# Side-chain requirements for a minibinder to a Limnothrix DUF3747 protein

The site considered here, on a DUF3747 domain-containing protein from Limnothrix, poses a problem of mixed chemistry. Its loops and strands place hydrophobic side chains among charges of both signs and exposed backbone groups, so a binder must cover nonpolar surface without leaving polar atoms stranded. Nothing was tested at the bench: the structures and all effects on binding are model predictions.

Target sequence: MGAMGSWAAIPTPATPKSTTFDQQEVDQSRFIAIAQPLGTDSFKLLVLEQVSNQRLCWAESGSYPVVVDPLLVNFNFTGICGRSIDSNGFSVRVAKRDLGLQYSLRLSRRFNSVVLQGVPFGANGGPVMDIASTRGFTSGFLKLQLFPGWRFTKRSYQGRPLGHVYFTNDSFDSAVTPKDNPERSPEKPQPAVN

Starting 86-residue minibinder: NFAKELRKILKALRDGKDVKRNLKKAYKILKKHLGKAQAKQIARRLRRVTGDGDDDNFYNDDGQPPSEETRRMVIEEVIEFVDEQQ

The binder initially approaches through helix 3, helix 4 and the loop between them. Every replacement is made in the binder, and each round is compared with the current lead, at first the starting design.

## 1. Positions 44, 45 and 73

Arg44Phe/Arg45Leu/Met73Val is predicted to diminish binding. Phe44 cannot keep the arginine's salt bridge to target Asp86. Leu45 gives up hydrogen bonds to target Ser87 and Asn88, while Val73 retains target Tyr157 but loses Phe21. The pose also shifts. These polar loop residues probably suit hydrophobic partners poorly, although the three replacements cannot be judged separately.

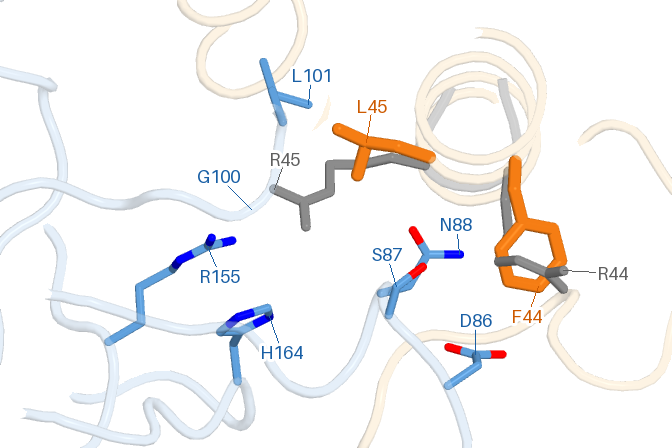
Arg45Leu and Arg44Phe near target Asp86, Ser87 and Asn88, with old side chains gray, new ones orange and target residues blue. The close-ups each come from a single predicted structure, whose polar contacts are dashed; the discussion ignores those that don't recur across predictions.

## 2. Positions 38, 48 and 80

Predicted binding is reduced by Gln38Met/Arg48Phe/Glu80Lys. Met38 still rests against target Phe121 but lacks the amide that hydrogen-bonded to the backbone of Leu101. Lys80 abandons the glutamate's hydrogen bonds to target Thr19, whereas Phe48 preserves contact with Asn88. The binder's loop gains contacts, but its Glu69 loses a salt bridge to target Arg160. The lost polar pairings plausibly outweigh the gains.

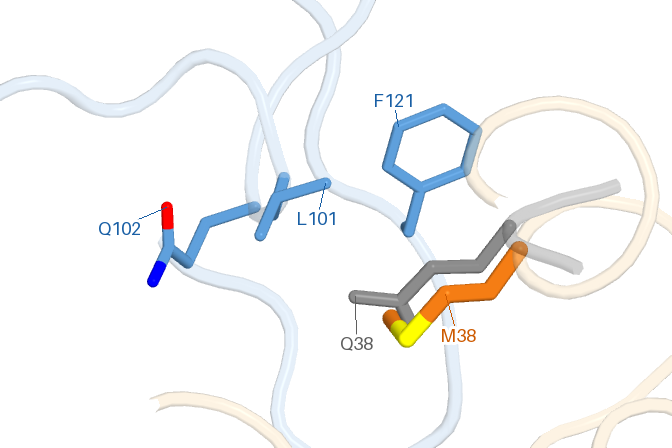
Gln38Met beside target Leu101, Gln102 and Phe121.

## 3. Positions 6, 61 and 73

With Leu6Met/Asp61Gln/Met73Glu, predicted binding is essentially unchanged. Position 6 lies in helix 1, without lasting target contact, and Gln61, like the aspartate, only grazes the target. Glu73 keeps the methionine's contacts with target Phe21 and Tyr157 and adds Thr20, suggesting that a charged residue can fit here. The starting design remains the current lead.

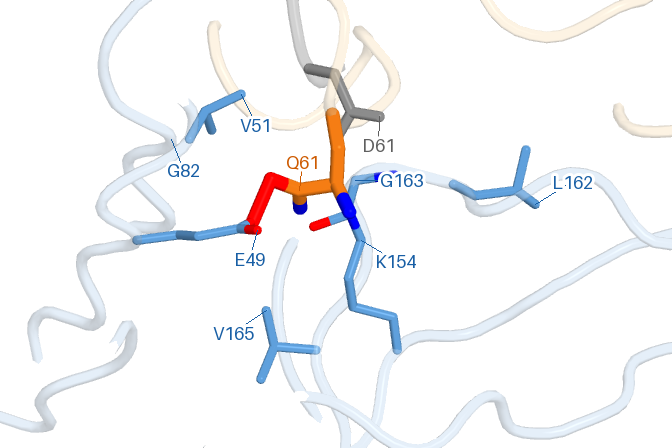
Asp61Gln near target Gly82, Leu162 and Gly163.

## 4. Positions 37, 48 and 81

Ala37Leu/Arg48Lys/Phe81Met is predicted to diminish binding sharply. In the current lead, Ala37 meets target Phe121, Arg48 meets Asn88, and Phe81 lies against Leu101 and Gln102. The variant cannot be placed reliably, so its contacts are unknown. Crowding at position 37 and loss of the broad ring at 81 are both possible causes.

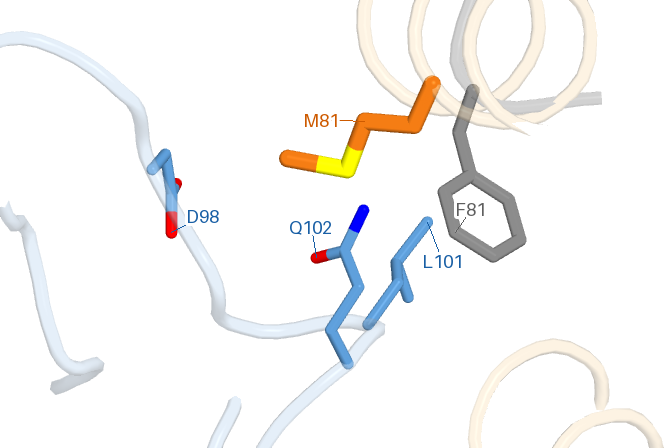
Phe81Met with target Asp98, Leu101 and Gln102.

## 5. Positions 61 and 64

Asp61Asn/Gln64Arg leaves predicted binding about where it was. In a shifted pose, Asn61 lies against target Arg83 and hydrogen-bonds to Ser84 and the Gly163 backbone, a fuller engagement than the aspartate's. Position 64 stays free of lasting contact. The added interactions bring no evident benefit, and the pair is not retained.

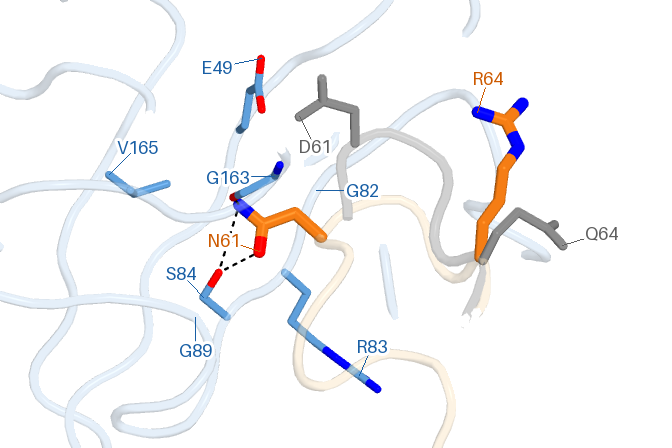
Asp61Asn and Gln64Arg near target Arg83, Ser84 and Gly163, with the old binder laid onto the new pose.

## 6. Positions 45 and 81

Under Arg45Lys/Phe81Leu, predicted binding is greatly reduced. Lys45 keeps the hydrogen bond to the backbone of target Ser87 but loses Asn88 and Leu101, and its positive charge remains near target Arg155. Leu81 touches target Leu101 and Trp7 but no longer Gln102, and binder Gln41 also loses contacts. Together with round 4, this casts suspicion on removing Phe81, without isolating it.

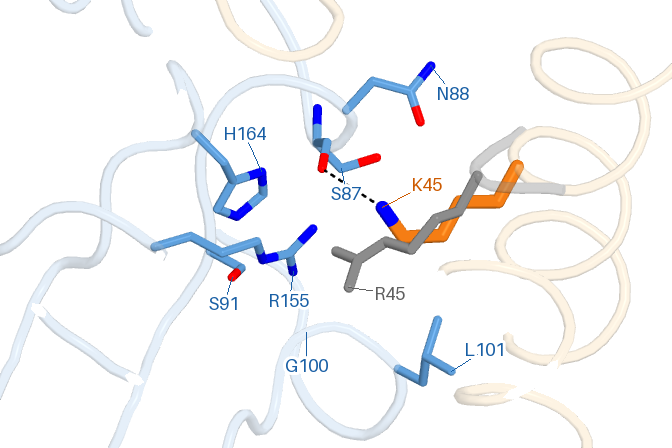
Arg45Lys among target Ser87, Asn88, Leu101 and Arg155.

## 7. Positions 37, 76 and 81

Ala37Phe/Glu76Asn/Phe81Glu is predicted to diminish binding severely. No dependable complex emerges. The replacements enlarge the residue facing target Phe121, shorten the one touching Thr19, and put a carboxylate where a ring covered Leu101. Charge beside that leucine is probably costly, but added bulk at position 37, shared with round 4, could also be responsible.

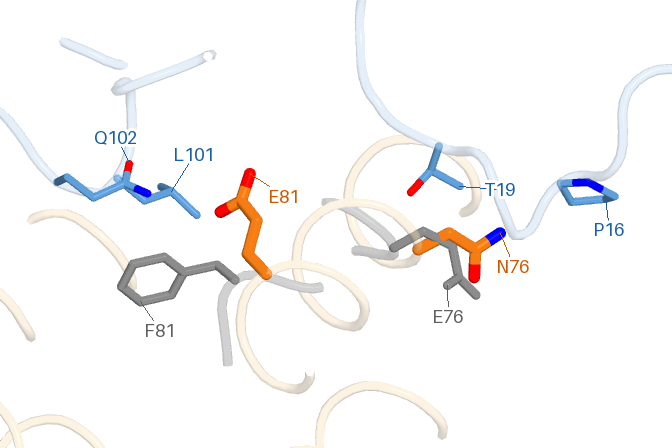
Phe81Glu and Glu76Asn near target Thr19, Leu101 and Gln102, with the variant laid onto the earlier design's pose.

## 8. Positions 57 and 77

Predicted binding is much reduced with Asn57Tyr/Glu77Leu. Loop residue 57 goes from brushing the target to making no lasting contact. On helix 4, Leu77 keeps target Phe21 but loses Leu101 and the salt bridge to Arg155. That charge pair is the likelier explanation, which suggests that the glutamate is worthwhile despite lying near the target's similarly charged Asp98.

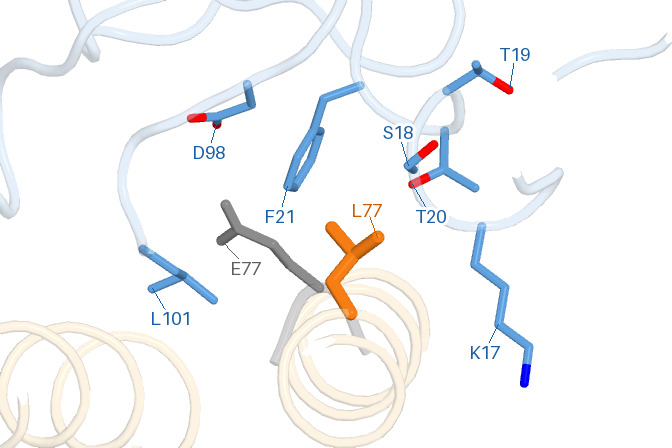
Glu77Leu near target Phe21, Asp98 and Leu101.

## 9. Positions 38 and 76

Gln38Met/Glu76Trp is predicted to diminish binding markedly. Methionine again removes the amide that bonded to the backbone of target Leu101, and tryptophan adds considerable bulk where glutamate touched Thr19. The variant's placement is too uncertain to show which matters more. The starting design is still the current lead.

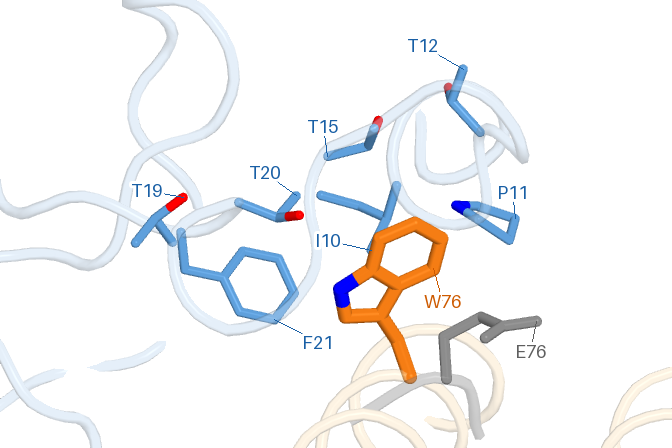
Glu76Trp beside target Thr19, Thr20 and Phe21.

## 10. Positions 45 and 73

Arg45Lys/Met73Glu is predicted to boost binding substantially. The pose shifts, and Glu73 forms a salt bridge with target Arg155 while lying against Phe21 and Leu162. Lys45 engages target Ser87, Asn88 and Leu101, adds a side-chain hydrogen bond to Asn88, and escapes the arginine's proximity to Arg155. Binder Arg48 now pairs with target Asp86, although Ala37 and Gln41 lose contacts.

Neither replacement brought a gain in its earlier combination (rounds 3 and 6). They may cooperate by improving the charge balance around target Arg155, or their earlier partners may have masked a benefit. The variant becomes the current lead.

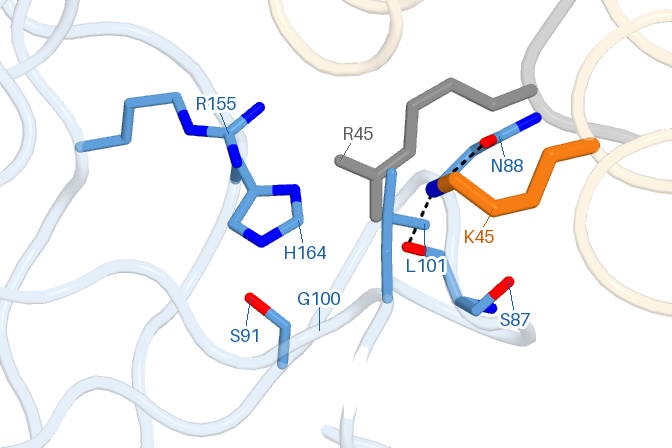
Arg45Lys with target Ser87, Asn88, Leu101 and Arg155.

## 11. Positions 48, 73 and 76

After Arg48His/Glu73His/Glu76Leu, predicted binding is practically unchanged. His48 trades the salt bridge to target Asp86 for a hydrogen bond. His73 loses target Arg155 but contacts Phe21, Tyr157 and Leu162, and Leu76 also reaches Tyr157. New packing, along with a salt bridge from binder Asp61 to target Lys44, may offset the lost charge pairs. The current lead stands.

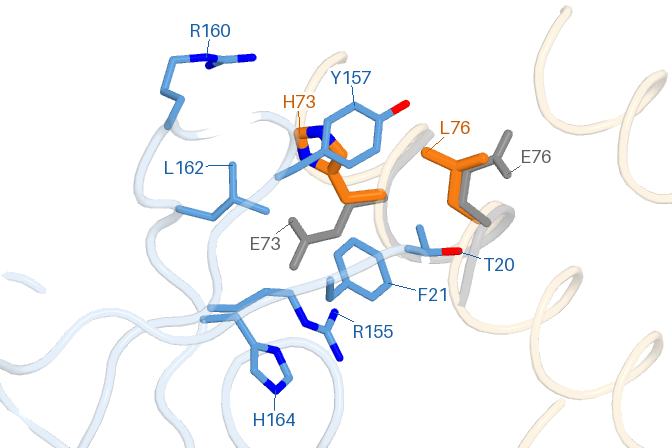
Glu73His and Glu76Leu near target Phe21, Arg155, Tyr157 and Leu162.

## 12. Positions 41 and 61

Predicted binding is improved by Gln41Phe/Asp61Asn. Where the glutamine touched only target Phe121, Phe41 spans Ser87, Leu101 and Phe121 in a shifted pose, and binder Glu77 regains Leu101. Asn61 surrenders the aspartate's salt bridge to target Arg83 and makes no lasting contact. Better coverage of the hydrophobic patch is therefore the more plausible source of the gain. Both replacements enter the current lead.

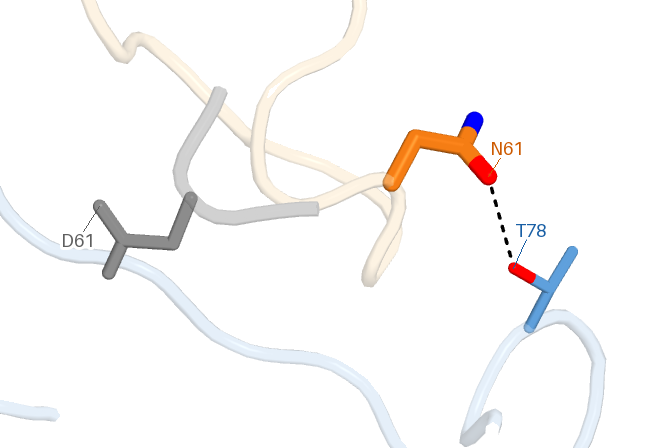
Asp61Asn near target Thr78, with the old binder laid onto the new pose.

## 13. Positions 6, 64 and 74

Leu6Met/Gln64Arg/Val74Leu produces no appreciable change in predicted binding. Positions 6 and 64 remain out of regular contact, and Leu74, though larger than valine, merely skims target Asn88. Binder Phe41 loses target Leu101, while Lys45 exchanges packing against Ser87 for a hydrogen bond. None of these replacements is kept.

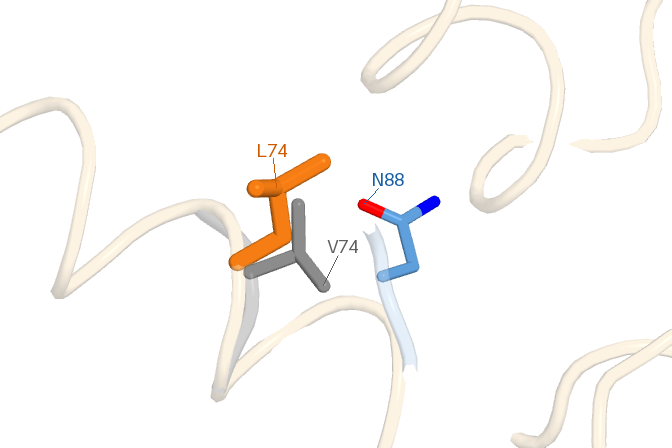
Val74Leu beside target Asn88.

## 14. Positions 57, 59 and 73

Predicted binding holds roughly steady with Asn57Asp/Tyr59Leu/Glu73Leu. Position 57 stays clear of the target, while Leu59 reaches target Arg83, which the tyrosine did not. Leu73 sacrifices the salt bridge to target Arg155 but lies against Phe21, Tyr157 and Leu162. As in round 11, packing appears able to compensate for that charge pair. The current lead is retained.

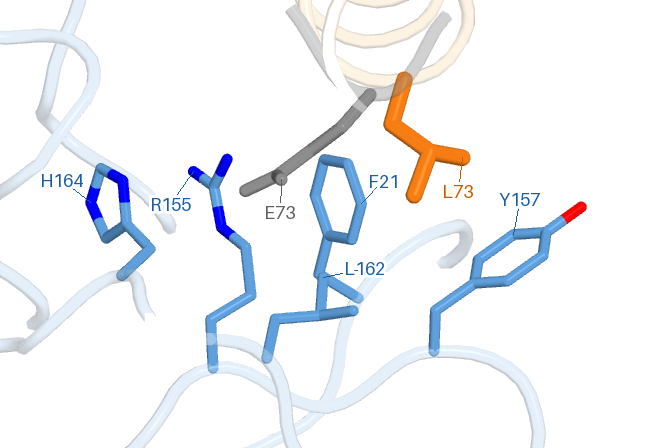
Glu73Leu among target Phe21, Arg155, Tyr157 and Leu162.

## 15. Positions 44, 58 and 70

Arg44Lys/Phe58Tyr/Thr70Asp is predicted to boost binding. Positions 44 and 70 lack lasting contacts both before and after. Phe58 was also disengaged, but Tyr58 lies against target Ile85 and Asp86 and hydrogen-bonds to the latter. Nearby, binder Asn61 gains hydrogen bonds to the backbones of target Arg83 and Gly163. The tyrosine hydroxyl may help anchor the loop, though its effect is not isolated. All three replacements are carried forward.

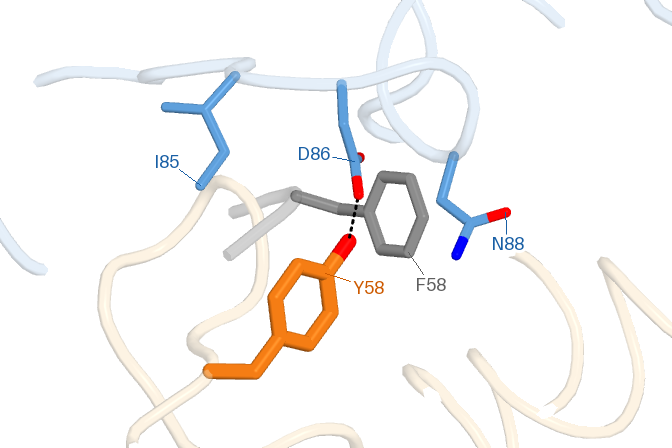
Phe58Tyr near target Ile85, Asp86 and Asn88, with the old binder laid onto the new pose.

## What the target asks of a binder

The best design overall comes from round 15 and carries Gln41Phe/Arg44Lys/Arg45Lys/Phe58Tyr/Asp61Asn/Thr70Asp/Met73Glu. Its interface is modelled with confidence, and its predicted binding is greatly improved over the start.

Final sequence: NFAKELRKILKALRDGKDVKRNLKKAYKILKKHLGKAQAKFIAKKLRRVTGDGDDDNYYNNDGQPPSEEDRREVIEEVIEFVDEQQ

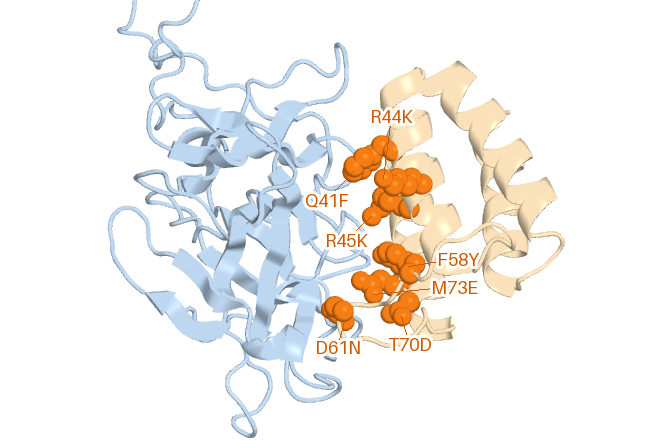
The final complex, with the target pale blue, the binder pale orange and side chains that differ from the start shown as orange spheres.

The predictions favor hydrophobic cover for target Leu101, supplied by binder Phe41, Ile42, Val78 and Phe81, with Phe41 extending to target Phe121. Around this patch they favor matched polar groups: binder Gln38 for the target's Leu101 backbone, Lys45 for Ser87 and Asn88, and Glu80 for Thr19 and Thr20. Target Asp86 takes a salt bridge from binder Arg48 and a hydrogen bond from Tyr58, while the binder's loop at positions 61 to 64 adds further hydrogen bonds. Target Arg155 pairs with binder Glu77 and Glu73, although position 73 also tolerates histidine or leucine against target Phe21 and Leu162.

The predictions argue against replacing binder Phe81, enlarging Ala37, or removing the polar groups of Gln38, Glu77 and Glu80. Because each such change came with others, these cautions remain inferences, and the strongest concerns Phe81, whose replacement always accompanies a large predicted loss.